Researcher: The target is 8-oxo-dGTP diphosphatase from Bacilli: MRYEITELTNMVLVIDKKNNKVLVEDRKNQNWPGYTFPGGHIEEDESFTVAAQREVFEETGLHVHNLTLNGIKQFSMTINVRFMCLLYSTTEFSGSLKSSAEGKVFWMNLDDLLANNRLADGLADVVKIMTSPELSEVQYSGKNPKFY

The starting minibinder is: DDDKDKRNNAILSLIELKMALRGNKSPDTIREAIQAAAEALSAAPGDVSPEDIENFRRLRREFDRRFGR

Predicted complex (target, then binder):
Amino acid sequence: MRYEITELTNMVLVIDKKNNKVLVEDRKNQNWPGYTFPGGHIEEDESFTVAAQREVFEETGLHVHNLTLNGIKQFSMTINVRFMCLLYSTTEFSGSLKSSAEGKVFWMNLDDLLANNRLADGLADVVKIMTSPELSEVQYSGKNPKFY
Amino acid sequence: DDDKDKRNNAILSLIELKMALRGNKSPDTIREAIQAAAEALSAAPGDVSPEDIENFRRLRREFDRRFGR
């Protein structure tokens, strides 16, 4: 097969370095409950960068700039469908926080987030990519991550 | 908790150093990020993992390869 159907998504780690906090979303959708980073689906023909900026603004009210693409999270969902999440980070933002229907948003200490029992499945793996100089991918087989 | 703040600062400083190296930041900006990460890791000696220390060393070596020795 020369192609496969792909669900394209993003996730953005927004860092407030002045206060040493990260932007967290407590998603209201019960399919993936818990604390995660803002993000969502990439629209047809949309730039990946523009999509990440749009999702952060829609969900949090913040305008973000100078995104770094740290890598990807991906897995096969069903027969011939690949889930792919582009993992961005930035320290450059403006505006005021505004929660959306997607969930409450707030600034949180990253170490507290990683130790929190409400931490969304897989978010620790995302942070591992963010801190690891030679990693750019996590692939799941069931619940088992493989890092590249 | 003071230990939580130290670990948090170390993790964020590593992320920012990686971001600076992967972006179009000047060598001076990257040196500042290296110094900040080194300070954060030193302030949290019992709270940082060997992996975090190795990640810092690898990022510092990458800088040296690109801009120095």
């Amino acid at each position: 097969m020369r192609y496969e159907i792909t669900e394209l998504t993003n996730m953005v780690l927004v860092i407030d370095k002045k206060n040493n906090k990260v932007l967290v979303e407590d998603r209201k959708n019960q399919n993936w409950p818990g604390y995660t980073f803002p993000g969502g689906h990439i629209e047809e023909d949309e730039s990946f960068t523009v999509a990440a900026q749009r999702e952060v603004f829609e969900e949090t009210g913040l305008h973000v700039h100078n995104l770094t693409l740290n890598g990807i999270k991906q897995f096969s969902m069903t027969i011939n469908v690949r889930f792919m999440c582009l993992l961005y980070s930035t320290t450059e933002f403006s505006g005021s926080l505004k929660s959306s229907a997607e969930g409450k948003v707030f600034w949180m200490n990253l170490d507290d987030l990683l130790a929190n029992n409400r931490l969304a499945d897989g978010l620790a793996d995302v942070v591992k990519i963010m801190t690891s100089p030679e990693l750019s991918e996590v692939q799941y087989s069931g619940k088992n991550p493989k890092f590249y | 908790d003071d230990d939580k703040d130290k670990r948090n600062n170390a993790i964020l400083s590593l992320i920012e150093l990686k971001m600076a190296l992967r972006g179009n930041k000047s060598p001076d900006t990257i040196r500042e990020a290296i110094q900040a990460a080194a300070e954060a890791l030193s302030a949290a000696p019992g709270d940082v993992s060997p992996e975090d220390i190795e990640n810092f060393r690898r990022l510092r070596r990458e800088f040296d390869r690109r801009f120095g020795r």

Modeller: All structures and binding effects here are model predictions, and experiments might show something different.

Researcher: Would Lys4Ser, early in the binder's first helix, make a stronger or a weaker candidate?

Modeller: Much stronger, the predictions suggest. Lys4 forms a salt bridge with target Asp112, whereas serine hydrogen-bonds to both Asp111 and Asp112, and binder Asp5 gains a bond to target Asn109. A short hydroxyl side chain seems to suit this acidic spot. This candidate becomes the template.

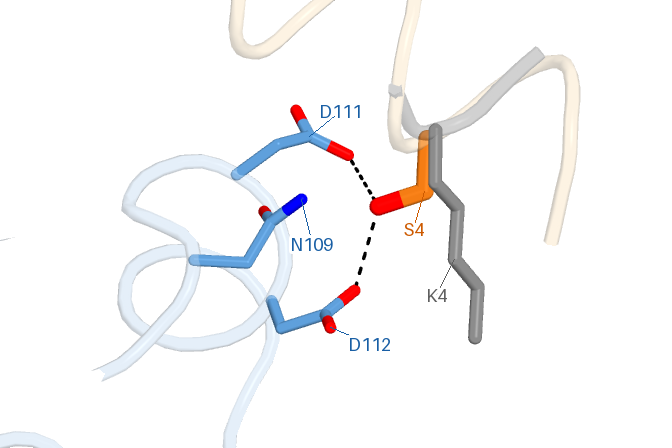
Lys4Ser beside target Asn109, Asp111 and Asp112, with the old side chain gray, the new one orange and target residues blue. Throughout, dashed lines are the polar contacts of just the one model drawn; the text follows the consensus of the predictions, so the two can differ.

Researcher: Does Arg22Asp, late in that helix, help or hurt?

Modeller: It hurts predicted binding badly. Arginine hydrogen-bonds to the backbone of target Pro133; aspartate bonds to Asn70 instead, and binder Lys18 loses its bond to the backbone of target Ser132. A short, negative side chain appears ill suited here.

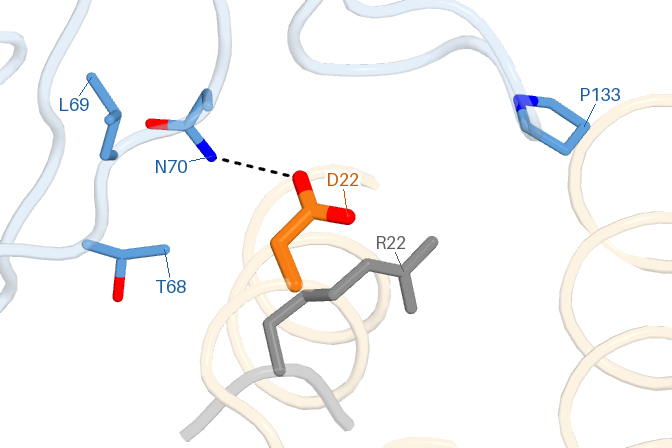
Arg22Asp with target Thr68, Asn70 and Pro133.

Researcher: Would Glu16Asp with Lys18His, both in the first helix, compromise the binder's hold?

Modeller: Yes, severely, in the model. Asp16 adds a salt bridge to the existing contact with target Lys17. However, Lys18 bonds to the target backbone at Ile129 and Ser132, while histidine bonds only at Met130. That loss may matter, but neither edit is assessed alone.

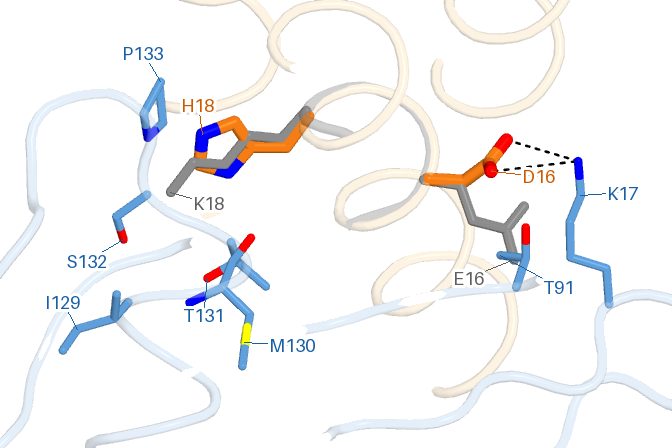
Glu16Asp and Lys18His with target Lys17, Ile129, Met130 and Ser132.

Researcher: Does Arg7Glu, in the same helix, make a better or a worse binder?

Modeller: A far worse one is predicted. Arg7 lies against target Asp111 and forms a salt bridge with it. Glutamate stays close, putting two negative charges together, so attraction probably turns into repulsion.

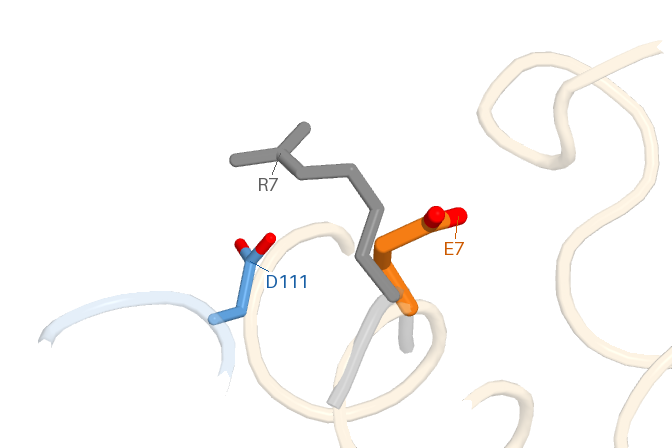
Arg7Glu next to target Asp111.

Researcher: Predict which way Ser4Gln shifts affinity.

Modeller: Sharply downward, by prediction. Glutamine keeps serine's hydrogen bond to target Asp112 but misses Asp111, and binder Asp5 lets go of target Asn109. Like lysine, it may be too long for this position.

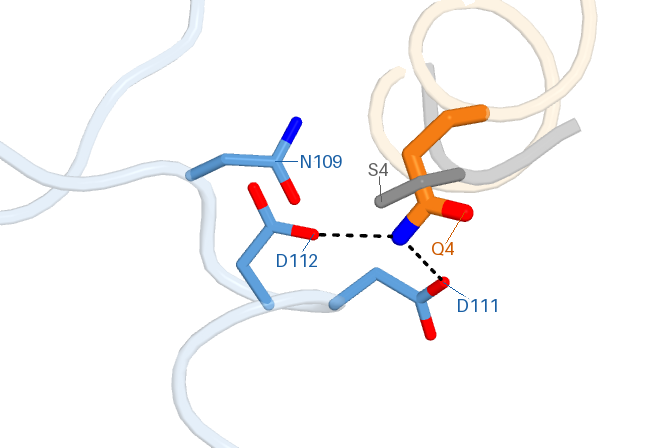
Ser4Gln with target Asn109, Asp111 and Asp112.

Researcher: In which direction does Asn8Phe, in the first helix, push binding?

Modeller: Steeply downward in the predictions. Asn8 touches target Asn109 and hydrogen-bonds to the backbone of Asn20 and Leu110. With phenylalanine, the binder cannot be placed reliably. The ring cannot make those bonds and is probably too bulky.

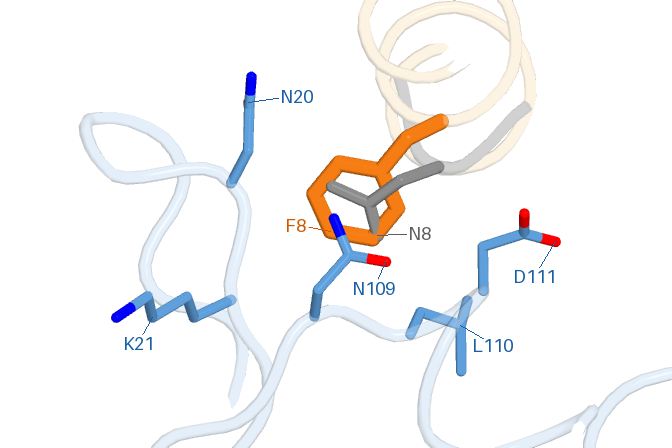
Asn8Phe with target Asn20, Asn109 and Leu110.

Researcher: Would Leu12Phe with Lys18Tyr, both along that helix, be stronger or weaker?

Modeller: Much weaker, the model suggests. In the template, Leu12 nestles against target Ile15, Asn20 and Leu110, and Lys18 bonds to the backbone of target Ile129 and Ser132. The edited binder has no dependable binding arrangement. Either ring could crowd the interface, and their effects cannot be separated.

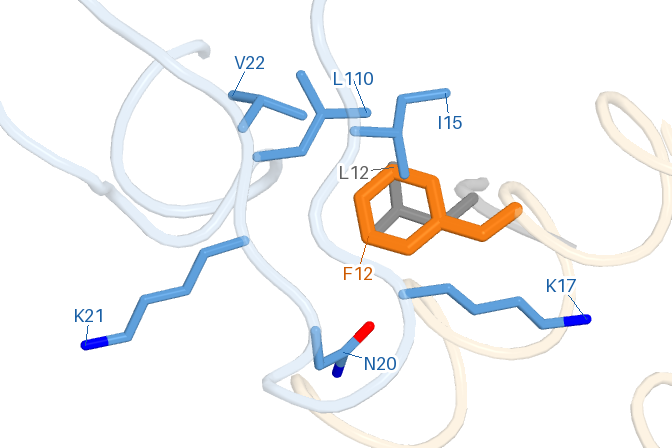
Leu12Phe with target Ile15, Asn20 and Leu110.

Researcher: Does Ile15Leu, midway along the binder's first helix, help or hurt?

Modeller: It hurts computed binding. The isoleucine rests against target Leu13, Met130 and Thr131. Leucine trades Thr131 for the target's own Ile15, and binder Asn55 loses its bond to the Thr131 backbone. Both side chains are hydrophobic and equal in size, so branching likely matters.

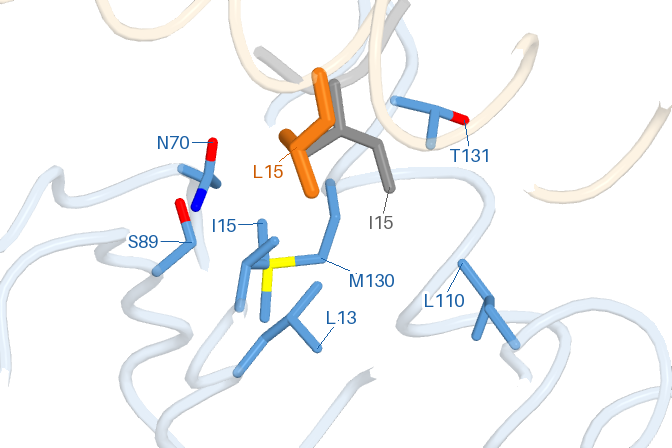
Ile15Leu with target Leu13, Ile15, Met130 and Thr131.

Researcher: Would Asn8Thr compromise the hold?

Modeller: Unlikely; the hold is predicted to tighten. Threonine gives up asparagine's bond to the backbone of target Asn20 but still touches that residue, and hydrogen-bonds to Asn109 and the backbone of Leu110 and Asp111. Its hydroxyl and methyl apparently provide bonding and packing in little space. This is the new template.

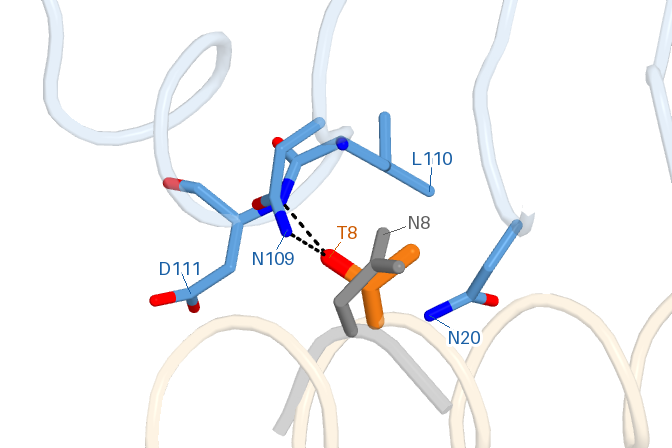
Asn8Thr with target Asn20, Asn109, Leu110 and Asp111.

Researcher: Do Gly23Gln in the first helix and Asp52Tyr in the third make a better or a worse binder?

Modeller: A better one, as modelled. Gly23 has no lasting contact, while glutamine hydrogen-bonds to target Thr68. Asp52 only grazes target Thr131, while tyrosine lies against it, and neighbouring binder Glu51 gains a salt bridge with target Lys128. Either edit could supply the benefit, and both join the template.

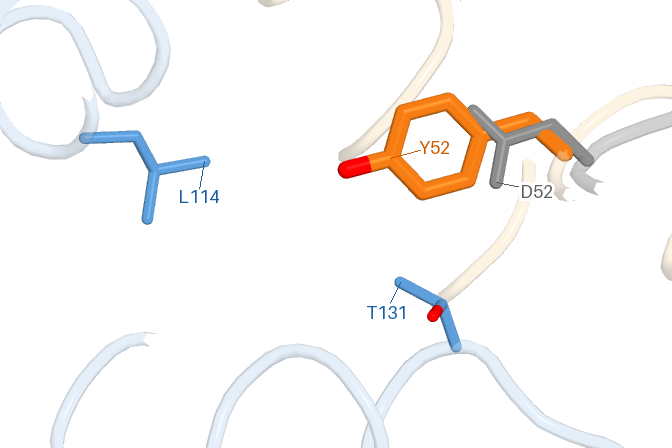
Asp52Tyr with target Leu114 and Thr131.

Researcher: Which way does Leu14Phe, in the first helix, shift affinity?

Modeller: Downward; predicted affinity drops considerably. Both side chains touch target Thr131, but binder Glu51 loses its salt bridge with target Lys128, and binder Ser4 its bond to target Asn109. The ring may nudge the binder out of position, though the contacts hardly explain so large a drop.

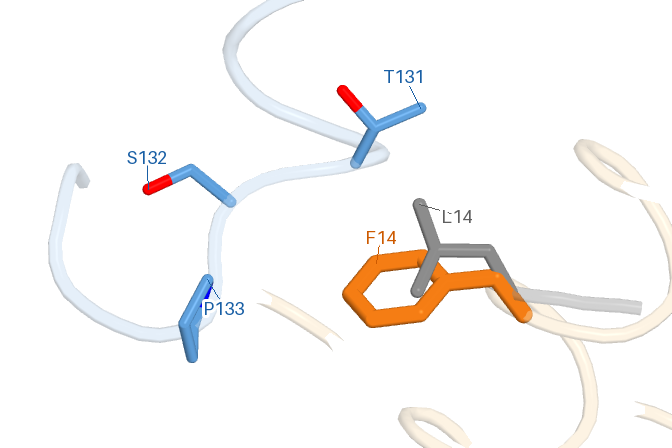
Leu14Phe with target Thr131, Ser132 and Pro133.

Researcher: Where does Arg22Lys push binding?

Modeller: Nowhere; predicted binding stays about level. Lysine loses arginine's bond to the backbone of target Pro133 and leans on Thr68 instead. Given the aspartate result, length or positive charge probably matters more than that bond. The template keeps arginine.

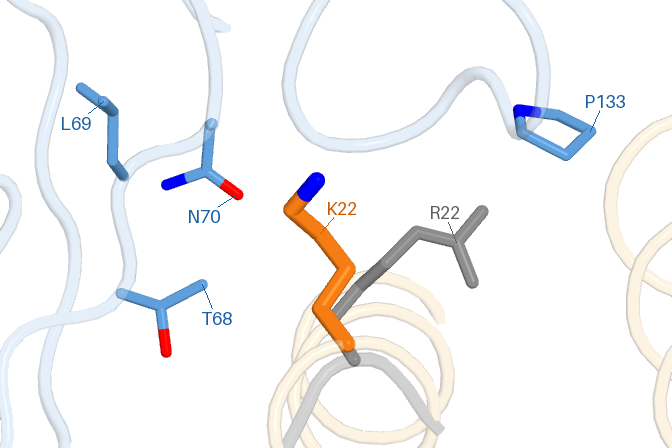
Arg22Lys with target Thr68 and Pro133.

Researcher: Would Asp5Glu with Asn9Asp, early in the first helix, be stronger or weaker?

Modeller: Neither; it seems equivalent in the model. Position 5 moves a hydrogen bond from target Asn109 to Asn20. Position 9 exchanges hydrogen bonds with target Lys17 and Asn20 for a salt bridge with Lys17. These look like even trades, and neither is kept.

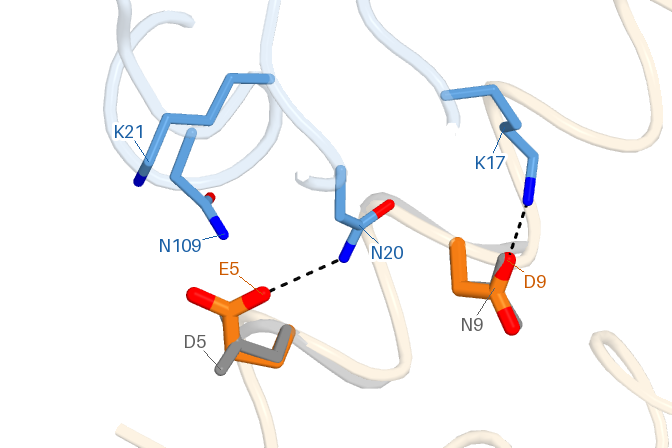
Asp5Glu and Asn9Asp with target Lys17, Asn20 and Asn109.

Researcher: Does Leu59Phe, in the third helix, help or hurt?

Modeller: Neither, the predictions say. Leucine touches target Pro133, and phenylalanine also covers Thr131 and Ser132. Meanwhile binder Leu14 loses touch with Thr131, which may offset the broader contact. Leucine stays.

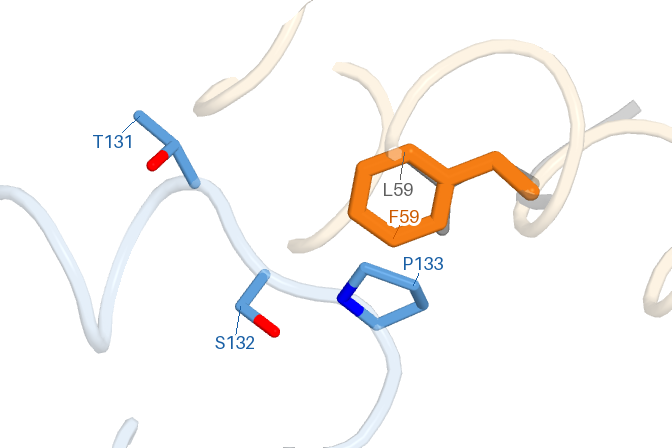
Leu59Phe with target Thr131, Ser132 and Pro133.

Researcher: Would Asp5Glu alone compromise the hold?

Modeller: Unlikely; the predicted hold stays much the same. The longer acid again bonds to target Asn20 in place of Asn109, while its backbone keeps the existing bond to Asn20. Either partner seems adequate, and the template is unchanged.

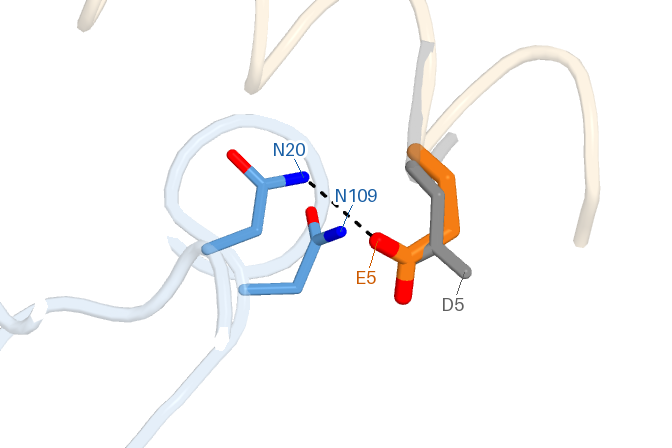
Asp5Glu with target Asn20 and Asn109.

Researcher: Does Thr8Trp make a better or a worse binder?

Modeller: A far worse one, by prediction. Threonine fits among target Asn20, Asn109, Leu110 and Asp111, but with tryptophan the model finds no trustworthy placement for the binder. As with phenylalanine, a large ring probably overfills the site.

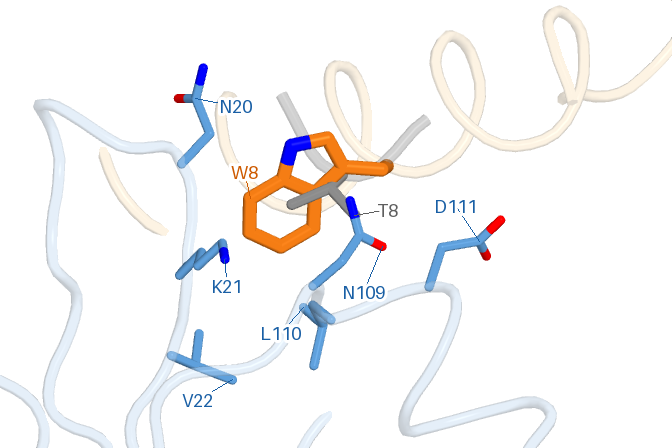
Thr8Trp with target Asn20, Asn109, Leu110 and Asp111.

Researcher: Predict which way Asp5Asn shifts affinity.

Modeller: Neither way; computed affinity is about unchanged. Asparagine preserves both the bond to target Asn109 and the one from its own backbone to target Asn20, so the negative charge appears dispensable. Aspartate remains in the template.

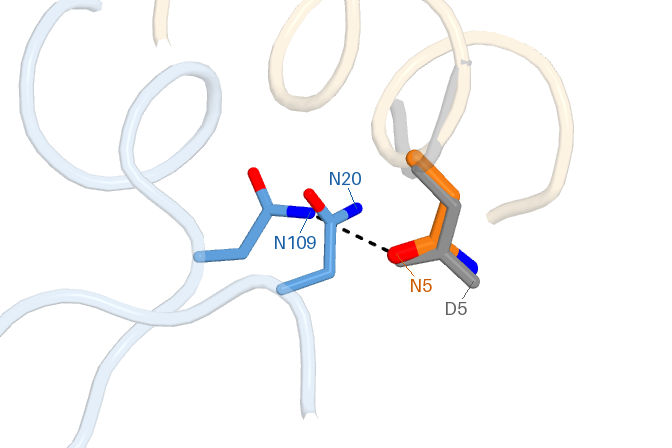
Asp5Asn with target Asn20 and Asn109.

Researcher: In which direction do Asp5Glu and Leu59Phe together push binding?

Modeller: It stays put in the predictions. Glu5 switches from target Asn109 to Asn20, and Phe59 spreads from target Pro133 onto Thr131 and Ser132, again as binder Leu14 leaves Thr131. The pairing offers no more than either edit alone and is not adopted.

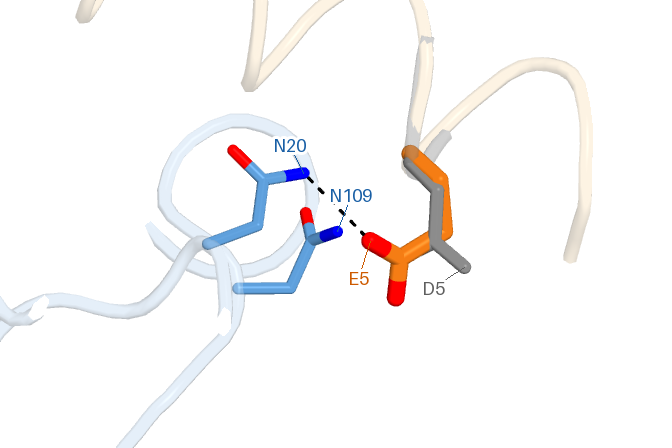
Asp5Glu with target Asn20 and Asn109.

Researcher: Which design is best overall?

Modeller: The one carrying Lys4Ser, Asn8Thr, Gly23Gln and Asp52Tyr, which is predicted to bind far better than the start, with a confidently modelled interface: DDDSDKRTNAILSLIELKMALRQNKSPDTIREAIQAAAEALSAAPGDVSPEYIENFRRLRREFDRRFGR

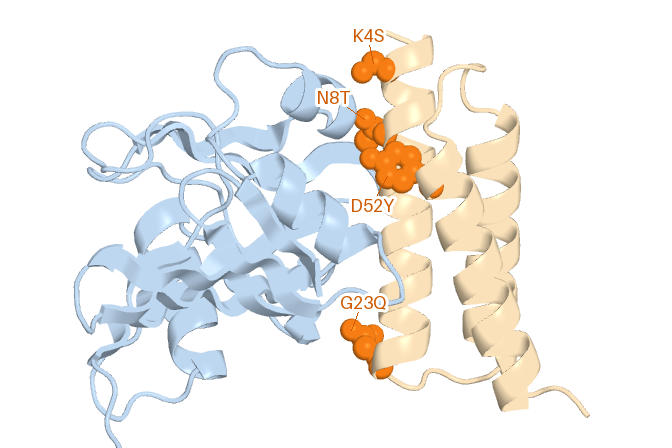
The final complex, with the target pale blue, the binder pale orange and side chains that differ from the start as orange spheres.

Researcher: What does this target want from a binder?

Modeller: The predictions favor a first helix that carries most of the interface. Against the target stretch from Asn109 to Asp112, they favor small hydroxyl side chains at binder positions 4 and 8, and arginine at 7 facing Asp111.

Further along, binder Ile11, Leu12, Leu14 and Ile15 supply hydrophobic contact with target Leu110, Ile15, Met130 and Thr131. Binder Lys18 bonds to the target backbone at Ile129 and Ser132, and position 22 suits arginine or lysine. Binder Gln23 and Tyr52, favored as a pair, reach target Thr68 and Thr131. Position 5 accepts aspartate, glutamate or asparagine, and 59 accepts leucine or phenylalanine.

The predictions argue against long side chains at binder position 4, acids at 7 or 22, large rings at 8 or 14, and leucine at 15. Replacing Leu12, Glu16 or Lys18 also looks risky, although that evidence comes only from paired edits.